The target is a protease inhibitor I42 family protein from Microthrix, possibly just one domain of it.

Target sequence: MTPMATIEVTSAEDGTSIEADVGDTILLRLADNPTTGYRWEFEPVTGDSLVLTNSGYEPSSGAMGGGGVTTWTLSVIAAGTTSIARKQGRPWEGDASVLDRFTLTVHARL

Starting nanobody, numbered sequentially along the chain: QVQLVESGGGLVQPGRSLRLSCAASGYPVRKYIIAWYRQAPGKQRELVASIDGLGITDYADSVKGRFTISRDNGKNTVYLQMNSLKPEDTAVYYCNVIDSWYWGQGTQVTVSS

Predicted complex (target, then binder):
């Protein structure tokens, strides 16, 4: 019986694939600085292996001028392949403002 | 671009109940964290209740025991049952996916004698 794992994913995994088991947690952490008005936007998750269970922001301690990490917690609930996408931009400027994107493919097994 | 539509608001007397609906199209609500927010005049929008992909719910202290969030995956709809309404619950109520950039028009709830 494989123990449950937490798999940390950062921008280093952008554009890649990872393996996970049903019951695992994926913790996605992307750099963010909301004081500039830029935010990571939710985009629909393709596939049925992942559900979102938490979202948050961890400001950088001691940093002058702000900045930090936006986090998302996803639970692996079924075998299959799911793609995650996020875009970073200013909500009031829409897609024309997108500064960065993140993608990840998750291969989940029982 | 608006994928979520709020409905069910109205004018009610204190102590009465309302049920708000958040109907989604374009993607299944089960995969995401769906939350109800409210905004009273002159105040910041505040989180009221949320339901996550595992069905786990959370509530602001001011509504615990009175409000219930629920999800009907077959209708792709999230509900907010609001019991024992008080004048301080008066606000425009919005639903959204956590971290979405886009907001609907909301639905007005007014609690007044």
């Amino acid at each position: 019986m494989t123990p449950m794992a937490t798999i940390e994913v950062t921008s280093a995994e952008d554009g890649t694939s990872i393996e996970a088991d049903v019951g695992d947690t994926i913790l996605l952490r992307l750099a963010d600085n909301p004081t500039t008005g830029y935010r990571w936007e939710f985009e629909p998750v393709t596939g049925d292996s992942l559900v979102l269970t938490n979202s948050g922001y961890e400001p950088s301690s001691g940093a002058m001028g702000g900045g930090g990490v936006t986090t998302w917690t996803l639970s692996v609930i079924a075998a299959g392949t799911t793609s995650i996408a996020r875009k970073q931009g200013r909500p009031w400027e829409g897609d024309a403002s997108v500064l960065d994107r993140f993608t990840l493919t998750v291969h989940a097994r029982l | 671009q608006v994928q979520l539509v709020e409905s069910g608001g109205g004018l009610v007397q204190p102590g009465r109940s309302l049920r708000l609906s958040c109907a989604a199209s374009g993607y299944p609500v089960r995969k995401y964290i769906i939350a109800w927010y409210r905004q009273a005049p002159g105040k910041q929008r505040e989180l009221v209740a949320s339901i996550d992909g595992l069905g786990i719910t959370d509530y602001a202290d001011s509504v615990k025991g009175r409000f219930t969030i629920s999800r009907d995956n077959g209708k792709n709809t999230v509900y907010l049952q609001m019991n024992s309404l008080k004048p301080e619950d008066t606000a425009v109520y919005y639903c959204n996916v956590i971290d979405s950039w886009y907001w609907g028009q909301g639905t007005q709830v007014t609690v007044s004698s």

The structures and binding effects described here all come from computation, and none has been measured.

## Trial 1: positions 54 and 102

The binder takes two swaps, leucine 54 to isoleucine in CDR2 and tyrosine 102 to aspartate in CDR3. Leu54 rests against the target's Val51 and Thr53, while Tyr102 grazes its Glu41, Lys87, Gly94 and Asp95.

Predicted affinity is lower, and the starting design remains the parent. The variant has no reliable placement. An aspartate near two target acids may be unwelcome, but either swap could be responsible.

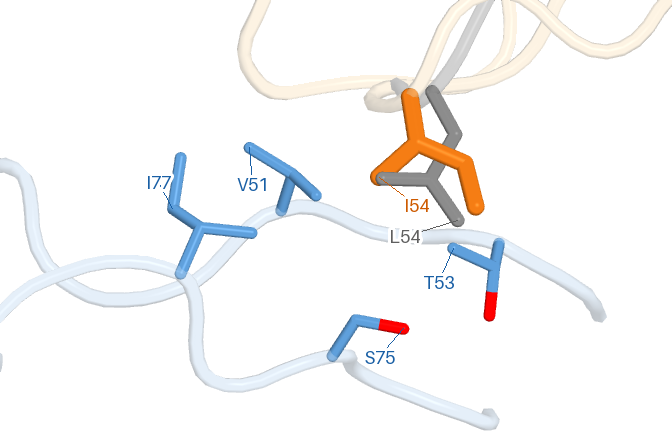
Leucine 54 to isoleucine, with the old side chain gray, the new one orange, and target Val51, Thr53, Ser75 and Ile77 blue. These views use one predicted model apiece and draw its polar contacts as dashes; the text counts only contacts that most of the models share.

## Trial 2: positions 33 and 100

Isoleucine 33 goes to alanine in CDR1, and serine 100 to glycine in CDR3. Ile33 lies along the target strand at Leu52, Thr53 and Asn54; Ser100 only brushes target Glu41 and Phe42.

The pair is disfavored by the calculation and dropped. No convincing complex emerges, perhaps because alanine is too small to cover that strand.

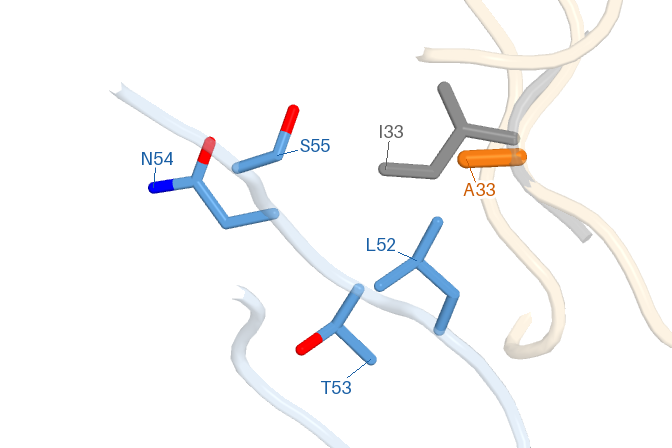
Isoleucine 33 to alanine, beside target residues Leu52 through Ser55.

## Trial 3: position 31

Lysine 31, in CDR1, goes to tyrosine. The lysine forms a salt bridge with target Asp48 and hydrogen bonds to the backbone of Val45 and Gly47, while its own backbone pairs with target Leu52.

This design is predicted to bind more tightly and becomes the parent. Tyr31 keeps the backbone pairing and lies against target Asp48 and Val51. A broad ring apparently offers more here than the salt bridge does.

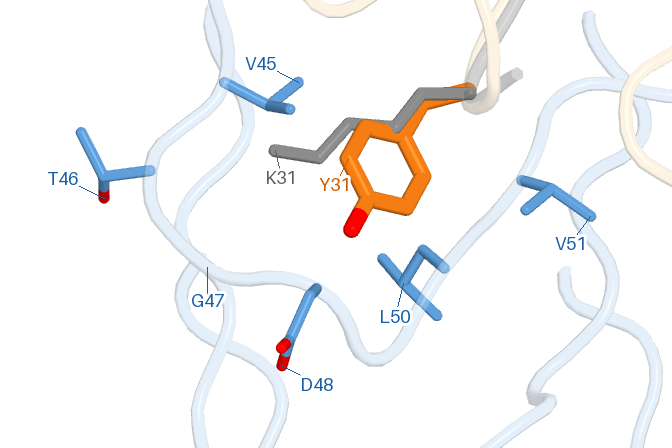
Lysine 31 to tyrosine, with target Val45, Gly47, Asp48 and Val51.

## Trial 4: positions 99 and 100

In CDR3, aspartate 99 goes to arginine and serine 100 to glycine. Asp99 hydrogen bonds to target Ser55 and Trp72, and Ser100 skims target Phe42.

The result is a predicted gain, and both swaps join the parent. Arg99 retains the bond to Ser55 and stretches along Ser55 and Gly56, while Gly100 just reaches target Glu41. The binder's Tyr31 moves from target Val51 to Val45, its Trp101 picks up Arg90, and its Tyr27 leaves Phe42. Arginine's reach or glycine's flexibility could explain the gain.

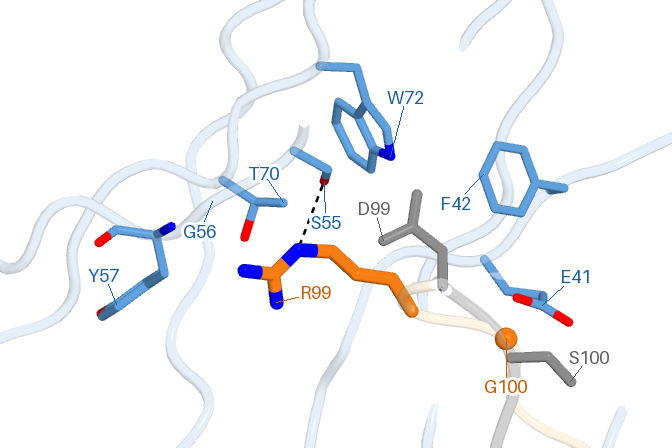
Aspartate 99 to arginine and serine 100 to glycine, near target Glu41, Phe42, Ser55, Gly56 and Trp72.

## Trial 5: positions 31 and 100

Tyrosine 31 goes to arginine, and glycine 100 to aspartate. Tyr31 now sits against target Val45 and Leu50, and Gly100 is at the edge of target Glu41.

Predicted affinity is much lower, so the parent stands. The binder's position becomes uncertain. Losing the ring and bringing an acid near Glu41 are both plausible costs.

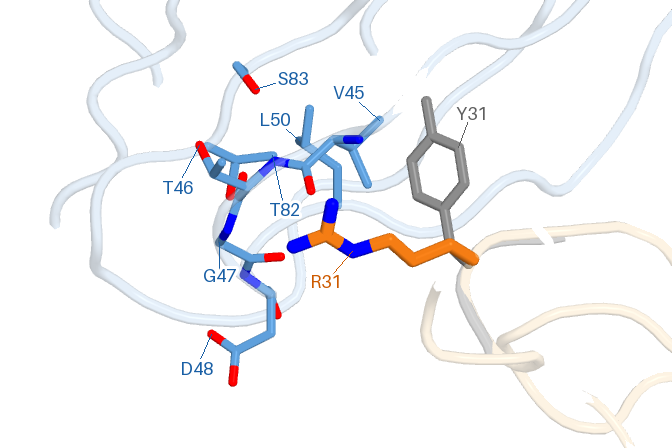
Tyrosine 31 to arginine, laid onto the parent's pose near target Val45, Asp48 and Leu50.

## Trial 6: positions 33 and 101

The swaps are isoleucine 33 to serine and tryptophan 101 to tyrosine. Ile33 covers target Leu52 through Asn54. Trp101, in CDR3, makes a backbone hydrogen bond to target Glu41 and nestles among Glu41, Lys87, Gly89, Arg90, Pro91 and Gly94.

A large predicted loss follows, and neither swap is kept. There is no dependable model of the complex, but both side chains shrink, which probably leaves less surface buried.

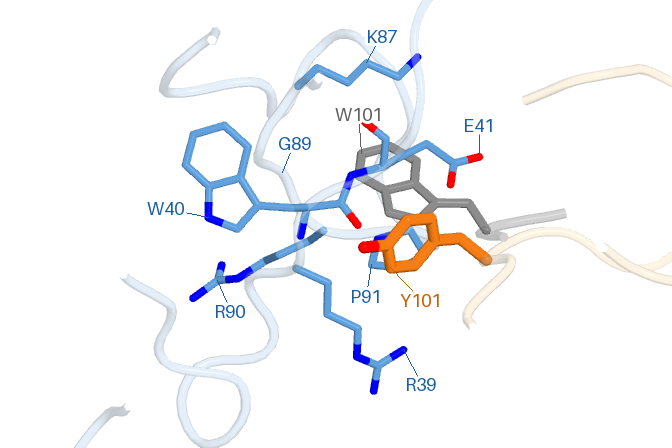
Tryptophan 101 to tyrosine, overlaid on the parent's pose near target Glu41, Lys87, Gly89 and Pro91.

## Trial 7: position 29

Valine 29 goes to isoleucine. This CDR1 residue has no lasting contact with the target.

The variant is predicted to bind far more weakly and is set aside. It finds no clear docking position. Contacts cannot explain this, though the extra methyl group might disturb the loop's shape.

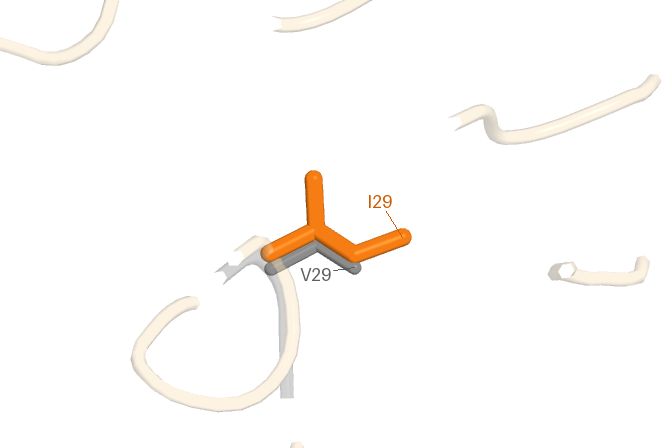
Valine 29 to isoleucine, with no target residue close enough to draw.

## Trial 8: position 102

Tyrosine 102 goes to asparagine. The tyrosine makes only glancing contact with target Glu41, Lys87 and Asp95.

The calculation strongly disfavors the swap, leaving the parent unchanged. The binder can no longer be placed with confidence. Such light contacts hardly account for that, so the ring may also support CDR3.

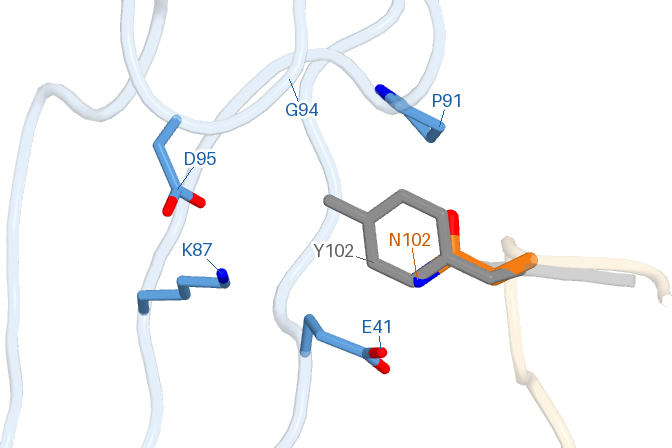
Tyrosine 102 to asparagine, superimposed on the parent's pose near target Glu41, Lys87 and Asp95.

## Trial 9: positions 31 and 102

Tyrosine 31 goes to leucine, and tyrosine 102 to arginine. The first leans on target Val45 and Leu50; the second lies at the fringe of target Glu41, Lys87 and Asp95.

Predicted affinity falls steeply, and the parent is retained. No trustworthy binding arrangement appears. Removing either ring could be the cause.

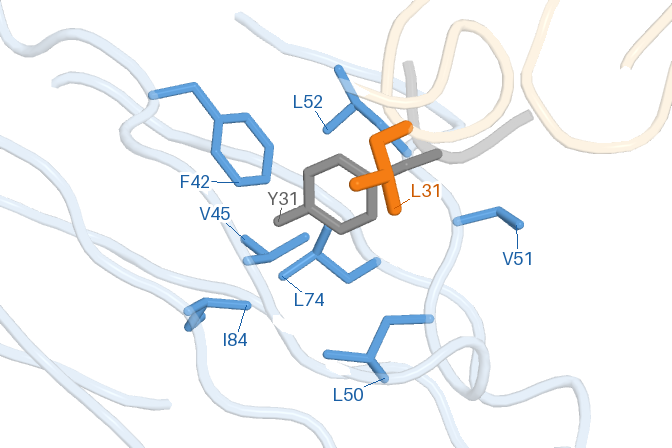
Tyrosine 31 to leucine, with target Phe42, Val45, Leu50 and Leu52.

## Trial 10: positions 34 and 52

Isoleucine 34 goes to leucine in CDR1, and aspartate 52 to asparagine in CDR2. Ile34 has no regular target contact, while Asp52 rests on target Thr53.

Predicted affinity is higher, making this the new parent. Leu34 stays off the interface, and Asn52 adds a hydrogen bond to the backbone of Thr53. The binder's Tyr27 and Tyr102 gain hydrogen bonds to target Glu41 and Lys87 respectively, while Tyr27 loses touch with Pro44 and Arg99 packs less against Ser55. Asparagine's amide can donate a hydrogen bond where aspartate cannot, which may help, although Leu34 could also contribute.

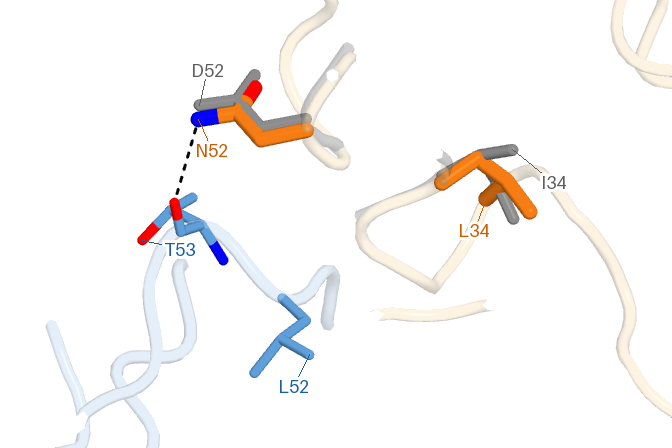
Aspartate 52 to asparagine and isoleucine 34 to leucine, with target Leu52 and Thr53.

## Trial 11: positions 31 and 97

Tyrosine 31 goes to tryptophan, and valine 97, in CDR3, to threonine. Tyr31 now contacts target Val45, Asp48 and Leu50, with hydrogen bonds to Asp48 and the backbone of Gly47 and Leu52. Val97 lightly touches target Phe42.

This pair brings a large predicted loss and is discarded. The binder shifts: Trp31 touches only target Pro44 and Val45, and Thr97 holds no steady contact. The binder's Arg30 gains a salt bridge to Asp48, but Tyr27, Arg99 and position 31 lose their hydrogen bonds. Tryptophan may be too bulky for the site.

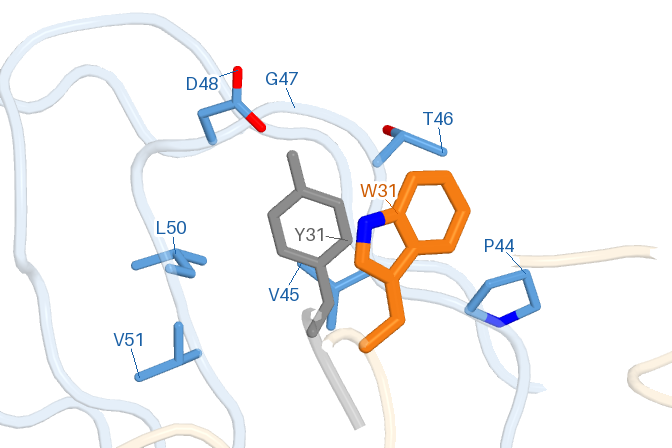
Tyrosine 31 to tryptophan, near target Pro44, Val45, Asp48 and Leu50.

## Trial 12: positions 31 and 99

Tyrosine 31 goes to arginine, and arginine 99 to glutamine. Tyr31 occupies its site by target Val45, Asp48 and Leu50. Arg99 hydrogen bonds to target Ser55 and the Gly56 backbone, and lies against Gly56 and Thr70.

The design is predicted to bind much more weakly, so the parent holds. Arg31 recreates the original lysine's contacts, including the salt bridge. Gln99 keeps only the Ser55 bond, and the binder's Tyr102 loses its bond to target Lys87. Polar contacts seem a poor substitute for the packing lost at both positions.

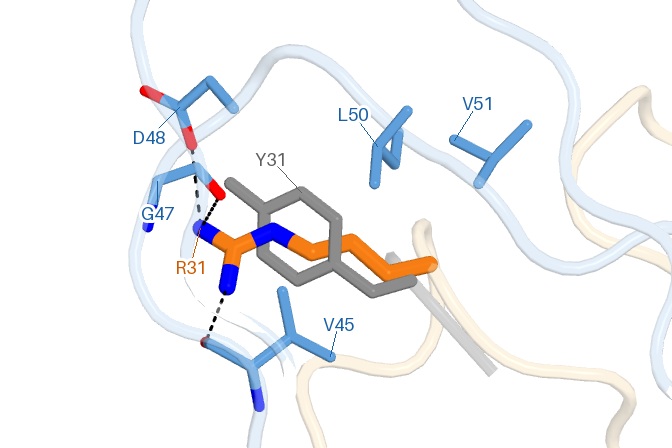
Tyrosine 31 to arginine, with target Val45, Gly47 and Asp48.

## Trial 13: position 33

Isoleucine 33 goes to leucine, moving a branch in the side chain that covers target Leu52, Thr53 and Asn54.

The swap is heavily disfavored by the calculation and is not kept. Leu33 touches the same three residues, and the binder's Arg99 even regains packing on target Ser55. The contacts leave the loss unexplained; isoleucine's branch near the backbone may give a closer fit.

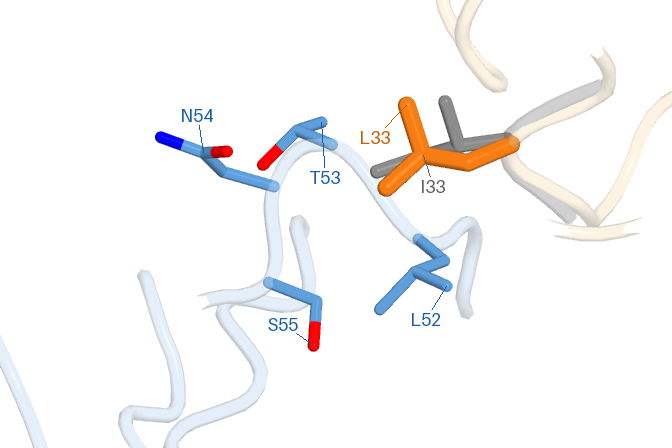
Isoleucine 33 to leucine, against target Leu52 through Ser55.

## Trial 14: positions 32 and 33

In CDR1, tyrosine 32 goes to phenylalanine and isoleucine 33 to aspartate. Tyr32 sits on target Phe42 and hydrogen bonds to the backbone of Glu43 and Val45. Ile33 lies over target Leu52 through Asn54.

Predicted affinity is far lower, and the parent stays. No well-defined complex forms in the calculation. Removing a bonding hydroxyl and putting a charge on a packing surface could each be costly.

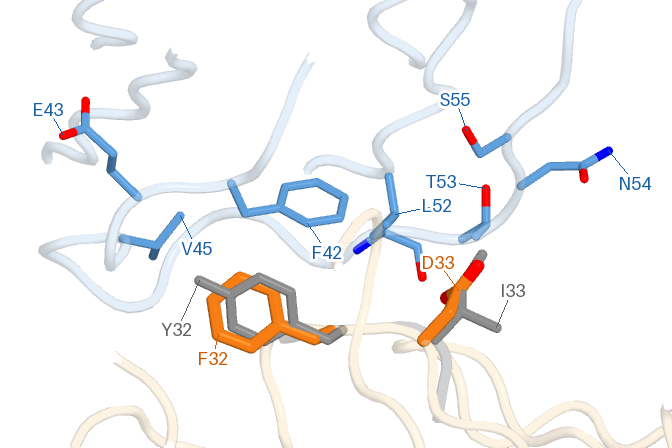
Isoleucine 33 to aspartate and tyrosine 32 to phenylalanine, laid onto the parent's pose near target Phe42, Glu43, Val45 and Thr53.

## Trial 15: positions 33 and 101

Isoleucine 33 goes to glutamine, as does tryptophan 101. Ile33 contacts target Leu52 through Asn54, and Trp101 spans target Glu41, Lys87, Gln88, Gly89, Pro91 and Gly94.

The predicted loss is large, and both swaps are dropped. The binding geometry is unresolved. Flexible, polar glutamine probably replaces these nonpolar surfaces poorly, though the two effects cannot be separated.

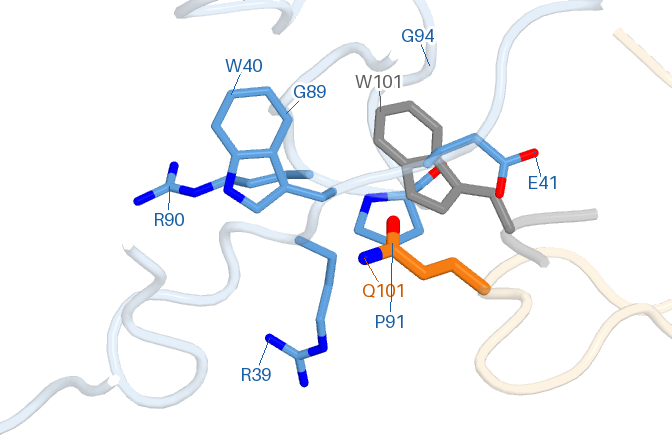
Tryptophan 101 to glutamine, overlaid on the parent's pose near target Glu41, Gly89, Pro91 and Gly94.

## Trial 16: positions 27 and 100

Tyrosine 27, in CDR1, goes to phenylalanine, and glycine 100 to aspartate. Tyr27 hydrogen bonds to target Glu41, which Gly100 only grazes.

The calculation strongly favors the parent, which is kept. Phe27 lies against target Phe42 and Pro44, while Asp100 touches Phe42 and puts its negative charge near Glu41. The binder's Arg99 also loses target Ser55 and Thr70. Glu41 trades a hydrogen-bond partner for a like charge, a likely source of the penalty.

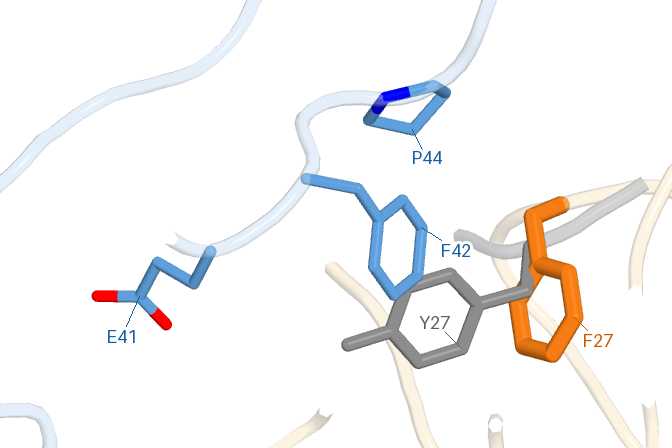
Tyrosine 27 to phenylalanine, with target Glu41, Phe42 and Pro44.

## Trial 17: positions 27 and 99

Tyrosine 27 goes to arginine, and arginine 99 to serine. Tyr27 bonds to target Glu41, and Arg99 reaches across target Ser55, Gly56 and Thr70.

Predicted affinity drops sharply, and the parent is unchanged. The model offers no firm placement. Serine is probably too short to cover arginine's contacts, but the swap at 27 may matter too.

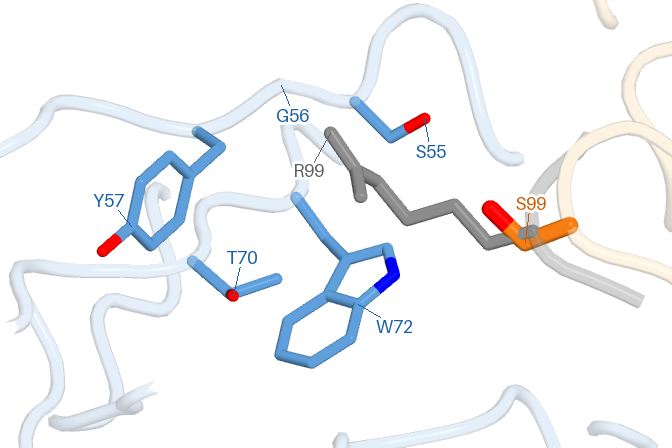
Arginine 99 to serine, near target Ser55, Gly56 and Thr70.

## What this target wants

The best design comes from trial 10 and carries the swaps to Tyr31, Leu34, Asn52, Arg99 and Gly100. It is predicted to bind far more tightly than the start, with moderate confidence in the modelled interface.

Final sequence: QVQLVESGGGLVQPGRSLRLSCAASGYPVRYYILAWYRQAPGKQRELVASINGLGITDYADSVKGRFTISRDNGKNTVYLQMNSLKPEDTAVYYCNVIRGWYWGQGTQVTVSS

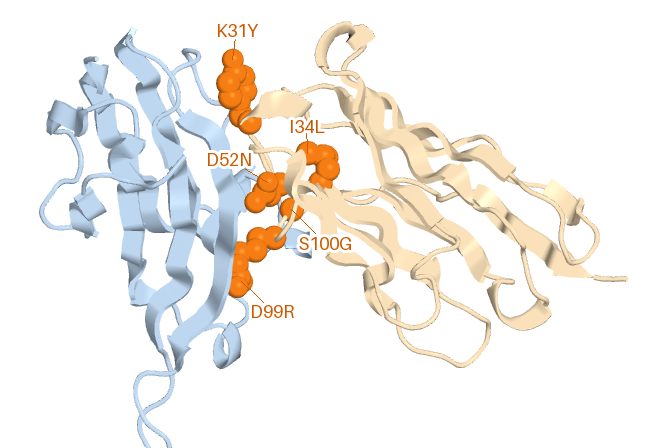
The final complex, with the target pale blue, the binder pale orange and the changed side chains as orange spheres.

The predictions favor a binder that follows the target strand from Val51 to Asn54. Binder positions 31 and 53 pair their backbones with target Leu52, Ile33 and Leu54 supply branched nonpolar packing, and Asn52, introduced together with Leu34, offers a neutral hydrogen-bonding partner for Thr53. Tyrosine at 31 provides both a ring and a hydroxyl for the site around target Val45, Asp48 and Leu50, and Tyr32 covers target Phe42.

In CDR3, the calculations favor long Arg99, paired with Gly100, reaching target Ser55, Gly56 and Thr70. Trp101 spreads a large ring from target Glu41 to Pro91, flanked by binder Tyr27 and Tyr102 bonding to target Glu41 and Lys87.

The predictions argue against acids near target Glu41, a positive charge in place of Tyr31, and smaller side chains at 99 or 101, although that evidence comes largely from paired swaps. Single swaps suggest leaving binder Val29, Ile33 and Tyr102 alone, since even a lightly touching residue or a conservative replacement can bring a large predicted loss.